User: The target is a HIT domain-containing protein from Pseudomonadota: MPACPLCDTPGGTILWQDDFCRVVLADEPDYPGFLRVILAAHVKEMSDLAPADQQRLLQVVLATEAALREVVAPHKVNLASLGNLVPHLHWHVIPRFTDDPHFPNAVWGVRQRDTPRAAAPDLDARLGAALRRRLGRAQETE

The starting nanobody, numbered sequentially, is: EVQLVESGGGVVQPGGSLRLSCVASRIDLEFIIMAWYRQTPGNQRDWLATIDTGGNTKYADSVKGRFTVSRDNAKNTVYLQMNSLRPEDTALYYCRDPFGYYWGQGTLVTVSS

A model of the two together, with the target as the first chain:
Amino acid sequence: MPACPLCDTPGGTILWQDDFCRVVLADEPDYPGFLRVILAAHVKEMSDLAPADQQRLLQVVLATEAALREVVAPHKVNLASLGNLVPHLHWHVIPRFTDDPHFPNAVWGVRQRDTPRAAAPDLDARLGAALRRRLGRAQETE
Amino acid sequence: EVQLVESGGGVVQPGGSLRLSCVASRIDLEFIIMAWYRQTPGNQRDWLATIDTGGNTKYADSVKGRFTVSRDNAKNTVYLQMNSLRPEDTALYYCRDPFGYYWGQGTLVTVSS
């Protein structure tokens, strides 16, 4: 069985986690606040989950978008599941600005500009707090 | 899983040149946009250069005219040719595909007299 980076590592800095999934801050210097919602189990497709679990995962995705909007206030949020090379369910939750490096392209497309964007020093703490207000504490969900 | 391995770093005097290499496995670089970044201690990684699937390139202003990104699809390798090196180019250098979930160890470039 091939190694899976999302089974073998957290996939970023963990901001919130329960036994079902985790929300991580990706190490993406071009996009401070780039978040991923990562299913704990190695499951390939959304339709491989029972309907209740599909809804549970999407509720976390939407709470993550809300936290990102509160803390970062982006022009737009992009939501994408993809996973062609990492077939382990995860959702990207990406803050977009009209002057970001790739706008209007997807972040995986052709870069448009050199626009450095510094992360606020307390970004991970603020995102973590916003997530906990919306999703609760990890030990409280066990 | 996709692996990208950076190499070619070293110690060089100001004005010198180095060529960095990024060798990929388990993915065909011909079909991937690739980028170079660098990082100094205590700072986030800075974007330097991108090469798209058609061979078109873009550069950060700080390196334009001095650095050249290229690829050799037969070797599944992307290069960064660095010329006219300055002390402020001292950093760890990383290659990245946009679908990656990790940063590699990087390759250290030190520019000092």

All structures and changes in binding here are computed, not measured.

The first step is K58Q/F99Y/Y101F. How does it fare?

Advisor: It ranks higher and becomes the running best. In CDR2, Gln58 keeps lysine's contact with target Arg111 and adds a hydrogen bond to its backbone, perhaps also easing charge repulsion. In CDR3, Tyr99 stays against target Trp108, while Phe101 loses the hydrogen bond to target His90 but reaches Pro5 and Leu6. No single mutation can take the credit.

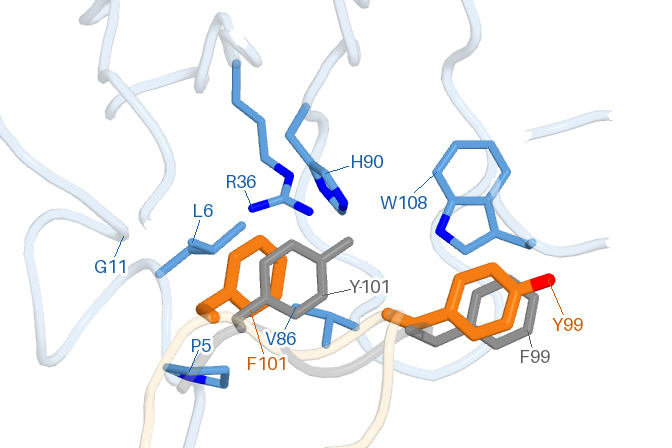
Y101F and F99Y near target His90 and Trp108, with old side chains gray, new ones orange and target residues blue. The close-ups each come from a single predicted structure, whose polar contacts are dashed; the description keeps to bonds found in a majority of the models.

User: What about I32F/R96T/Y99G?

Advisor: It ranks far lower, with no reliable placement on the target. The mutations remove CDR3 Arg96's salt bridge to target Glu28 and the ring against Trp108, and enlarge a CDR1 residue that only grazed target Leu85. Their effects cannot be separated.

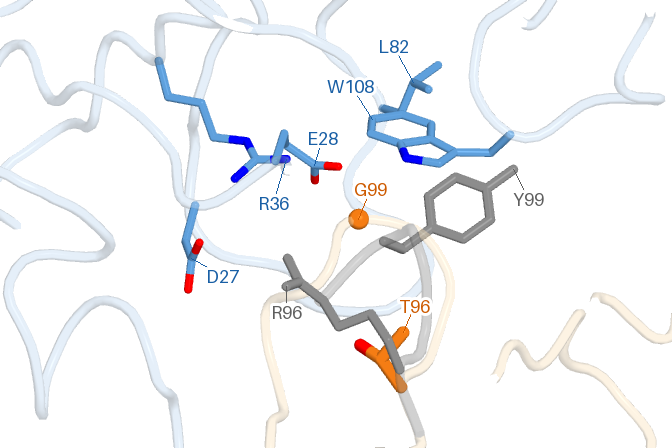
Y99G and R96T near target Glu28 and Trp108.

User: And R96S/Y99D/F101N?

Advisor: The calculation strongly disfavors it and finds no trustworthy binding mode. The same salt bridge goes, and smaller polar groups replace two rings that lay against the target, probably sacrificing hydrophobic contact.

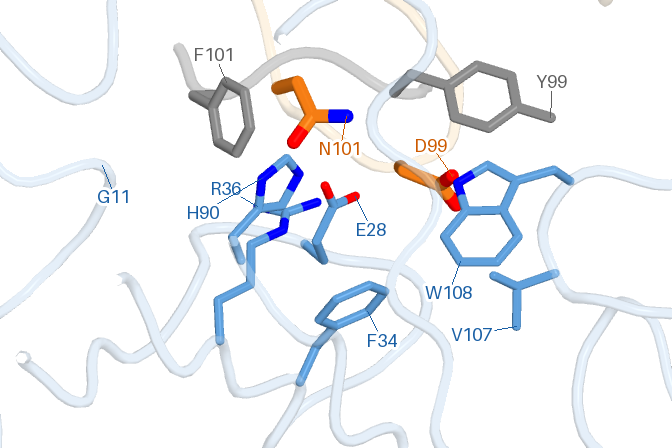
F101N and Y99D, overlaid on the earlier pose, near target Arg36, His90 and Trp108.

User: How does I27T/P98K/F101Y do?

Advisor: It comes out ahead in the prediction and is carried forward. Tyr101 regains its hydrogen bond to target His90. Where proline only brushed the target, Lys98 lies against Trp108 and hydrogen-bonds to His102 and the Gly109 backbone. The binder's Tyr99 gains a backbone hydrogen bond to target Arg36, while Thr27 in CDR1 gives up contact with target Leu85.

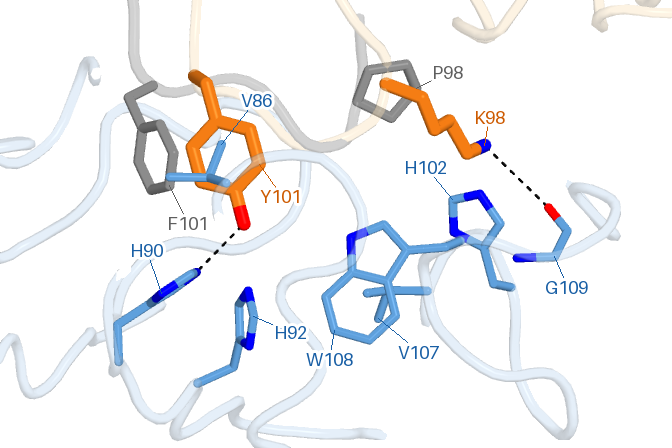
F101Y and P98K near target His90, His102 and Trp108.

User: What does K98I do?

Advisor: It scores above the running best and replaces it. Ile98 loses lysine's hydrogen bonds but stays against target Trp108. A branched hydrophobic side chain may suit that indole ring better than a flexible, charged one.

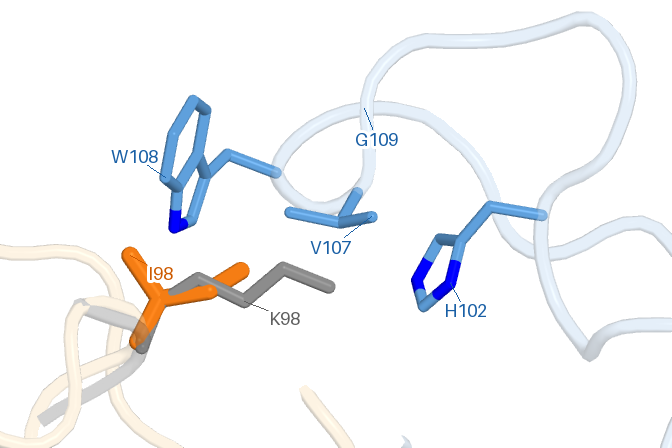
K98I beside target His102, Trp108 and Gly109.

User: What about R96L?

Advisor: It is predicted to be severely damaging, leaving the complex unresolved. Leucine cannot form the salt bridge with target Glu28, and since nothing else is mutated, that charge pair looks important.

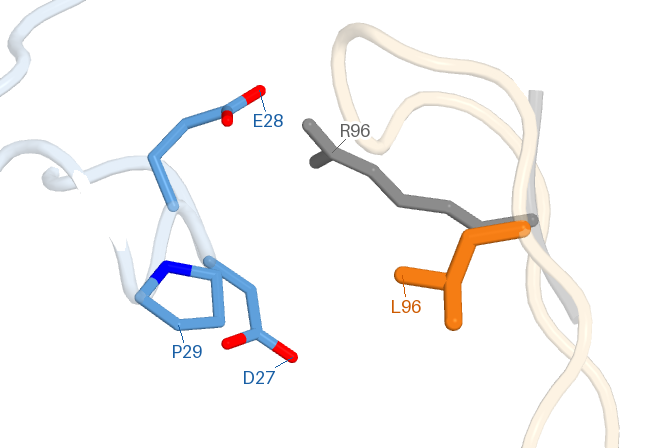
R96L, overlaid on the earlier pose, near target Asp27, Glu28 and Pro29.

User: And Y99Q/Y101E/Y102I?

Advisor: It falls far behind in the prediction. Gln99 still touches target Trp108, but Glu101 leaves Pro5, Arg36 and His90 to hydrogen-bond with the target backbone from Asn84 to Val86. Ile102 shifts from target Pro5 to Leu85, and framework Tyr37 and Trp103 lose their hydrogen bonds to target Asp30 and Asp27. The new bonds apparently cannot compensate.

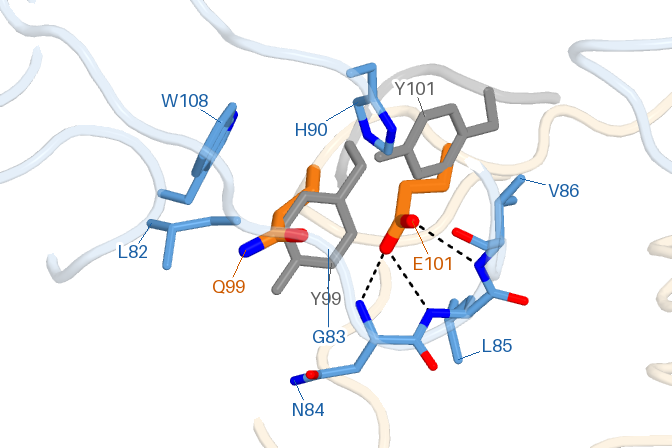
Y101E and Y99Q near target Asn84, Leu85, Val86 and Trp108.

User: How does Y101S fare?

Advisor: It ranks far lower, and its position on the target is uncertain. Tyr101 nestles among target Pro5, Arg36, Val86 and His90. Serine retains a hydroxyl but is probably too short to fill that space.

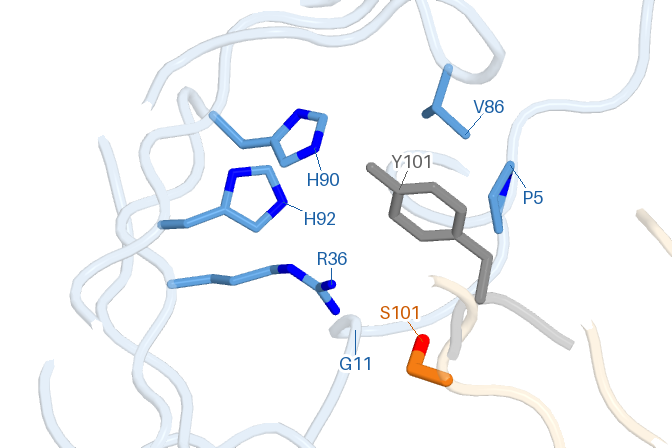
Y101S, overlaid on the earlier pose, among target Pro5, Arg36, Val86 and His90.

User: And Y101N?

Advisor: It is strongly disfavored by the calculation, again without a dependable placement. Asparagine can hydrogen-bond but lacks tyrosine's broad ring, suggesting that polarity alone does not satisfy this site.

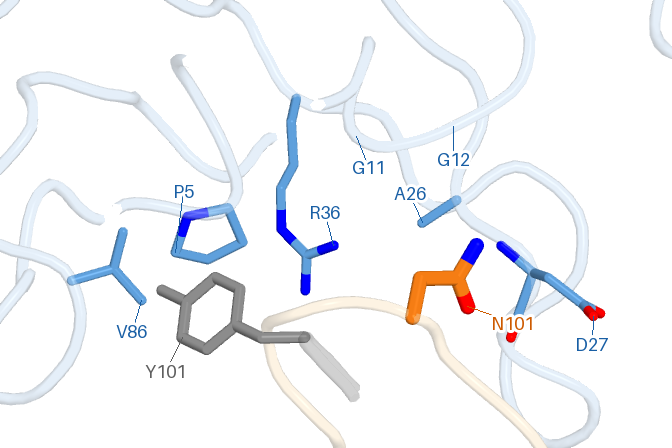
Y101N near target Pro5, Arg36 and Val86.

User: What about Q58K/Y99F/Y101F?

Advisor: It scores below the running best. Lys58 loses the hydrogen bond to target Arg111's backbone, and Phe101 loses the one to His90 and trades Pro5 for Leu6. Phe99 keeps tyrosine's contacts. The retained rings may explain the milder decline. Phe101 was also part of the first step's gain, so its own effect remains unclear.

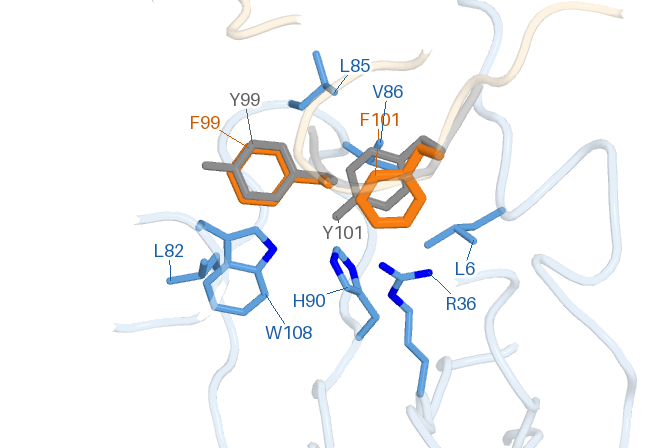
Y101F and Y99F near target Arg36, His90 and Trp108.

User: How does Q58L/Y101K/Y102A do?

Advisor: It scores far below, with no credible docked arrangement. Leu58 lacks the amide that bonded to target Arg111, and Ala102 offers little surface to Pro5. Lys101 replaces the ring with a positive charge that target Arg36 might repel. Any of these could contribute.

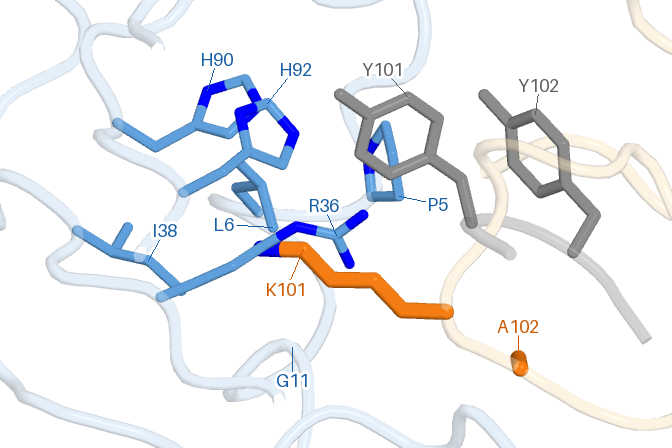
Y101K and Y102A, overlaid on the earlier pose, near target Pro5, Arg36 and His90.

User: What does D28T do?

Advisor: It is predicted to be tolerated, ranking about level, and is not kept. Neither aspartate nor threonine at this CDR1 position makes lasting contact with the target.

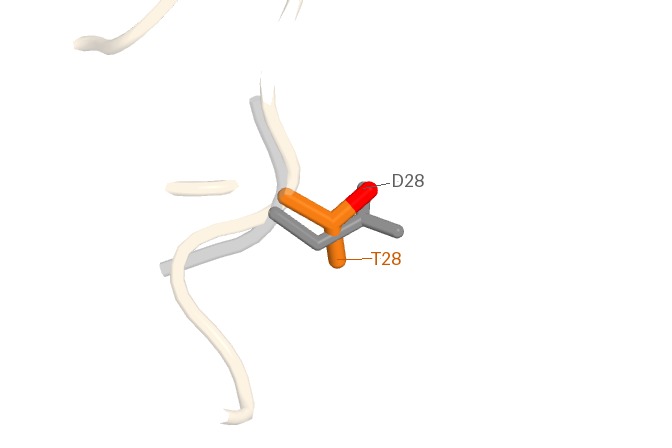
D28T, with no target residue close enough to draw.

User: And Q58D/I98Y/G100K?

Advisor: It comes out far behind in the prediction. Asp58 loses the hydrogen bond to target Arg111. Yet Tyr98 stays on target Trp108 and adds hydrogen bonds to His102 and nearby backbone, while Lys100 forms a salt bridge with target Glu28. The contacts do not readily explain so large a drop.

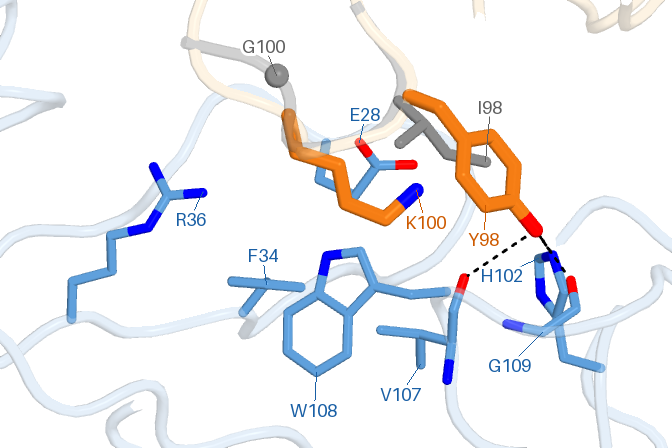
G100K and I98Y near target Glu28, His102 and Trp108.

User: What about T27I?

Advisor: It ranks about the same, so Thr27 stays. Neither side chain holds a contact with the target here, suggesting that I27T contributed little to the earlier gain.

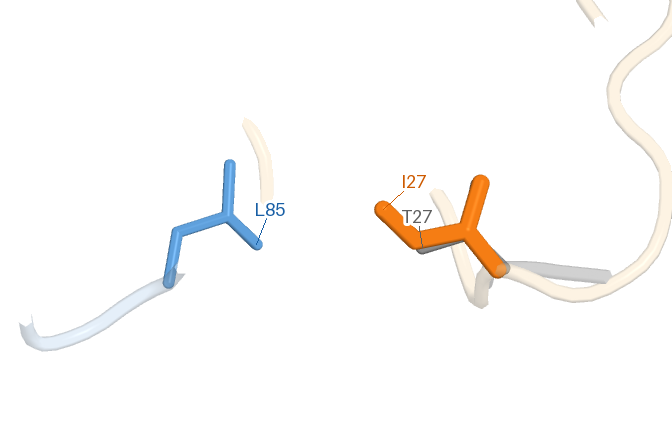
T27I near target Leu85.

User: How does F31L/Q58W/Y102Q fare?

Advisor: The calculation strongly disfavors it and cannot place it reliably. Phe31 in CDR1 only skimmed target Leu85, but Trp58 replaces the amide bonded to Arg111 with a bulky ring, and Gln102 removes the ring against Pro5. The cause is not isolated.

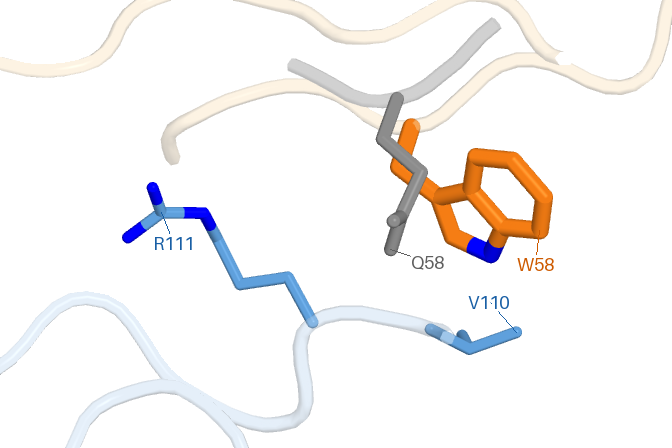
Q58W near target Val110 and Arg111.

User: And R96Q?

Advisor: It ranks far lower, with no well-defined complex. Glutamine is polar but shorter and uncharged. Like leucine, it cannot form a salt bridge with target Glu28, which points to a need for arginine's charge or reach.

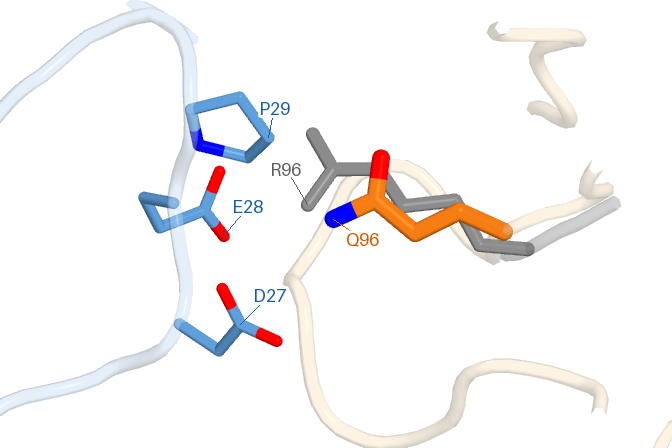
R96Q near target Asp27, Glu28 and Pro29.

User: Which design is best overall, and what does this target want?

Advisor: The design from the K98I step ranks far above the start and has a confidently predicted interface. It carries I27T/K58Q/P98I/F99Y: EVQLVESGGGVVQPGGSLRLSCVASRTDLEFIIMAWYRQTPGNQRDWLATIDTGGNTQYADSVKGRFTVSRDNAKNTVYLQMNSLRPEDTALYYCRDIYGYYWGQGTLVTVSS

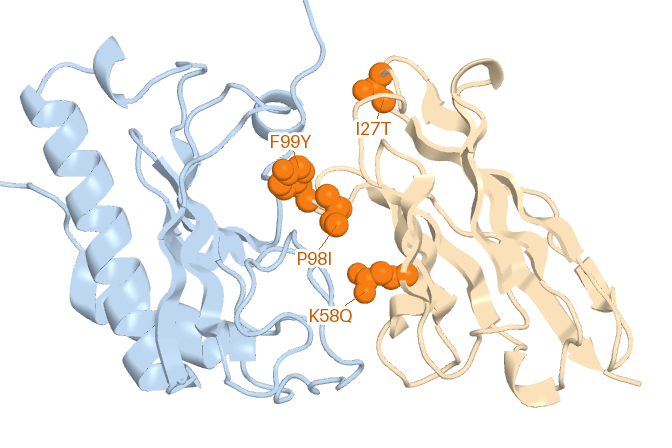
The final complex, with the target pale blue, the binder pale orange and side chains that differ from the start as orange spheres.

The predictions most clearly favor two binder residues: Arg96, paired with target Glu28, and an aromatic ring at 101 among target Pro5, Arg36, Val86 and His90, where tyrosine adds a hydrogen bond. Against target Trp108, they favor hydrophobic Ile98 over lysine.

Binder Tyr99 against Trp108, Gln58 bonded to the Arg111 backbone and Tyr102 against Pro5 also belong to the favored design, though none is tested alone. Framework Tyr37, Arg45 and Trp103, never mutated, engage the target loop from Asp27 to Asp30, with Arg45 forming a salt bridge to Asp27. Binder positions 27 and 28 tolerate the swaps tried.

The predictions argue against neutral replacements for Arg96, small polar residues at 101 and stripping several CDR3 rings at once. Extra hydrogen bonds alone do not ensure better predicted binding.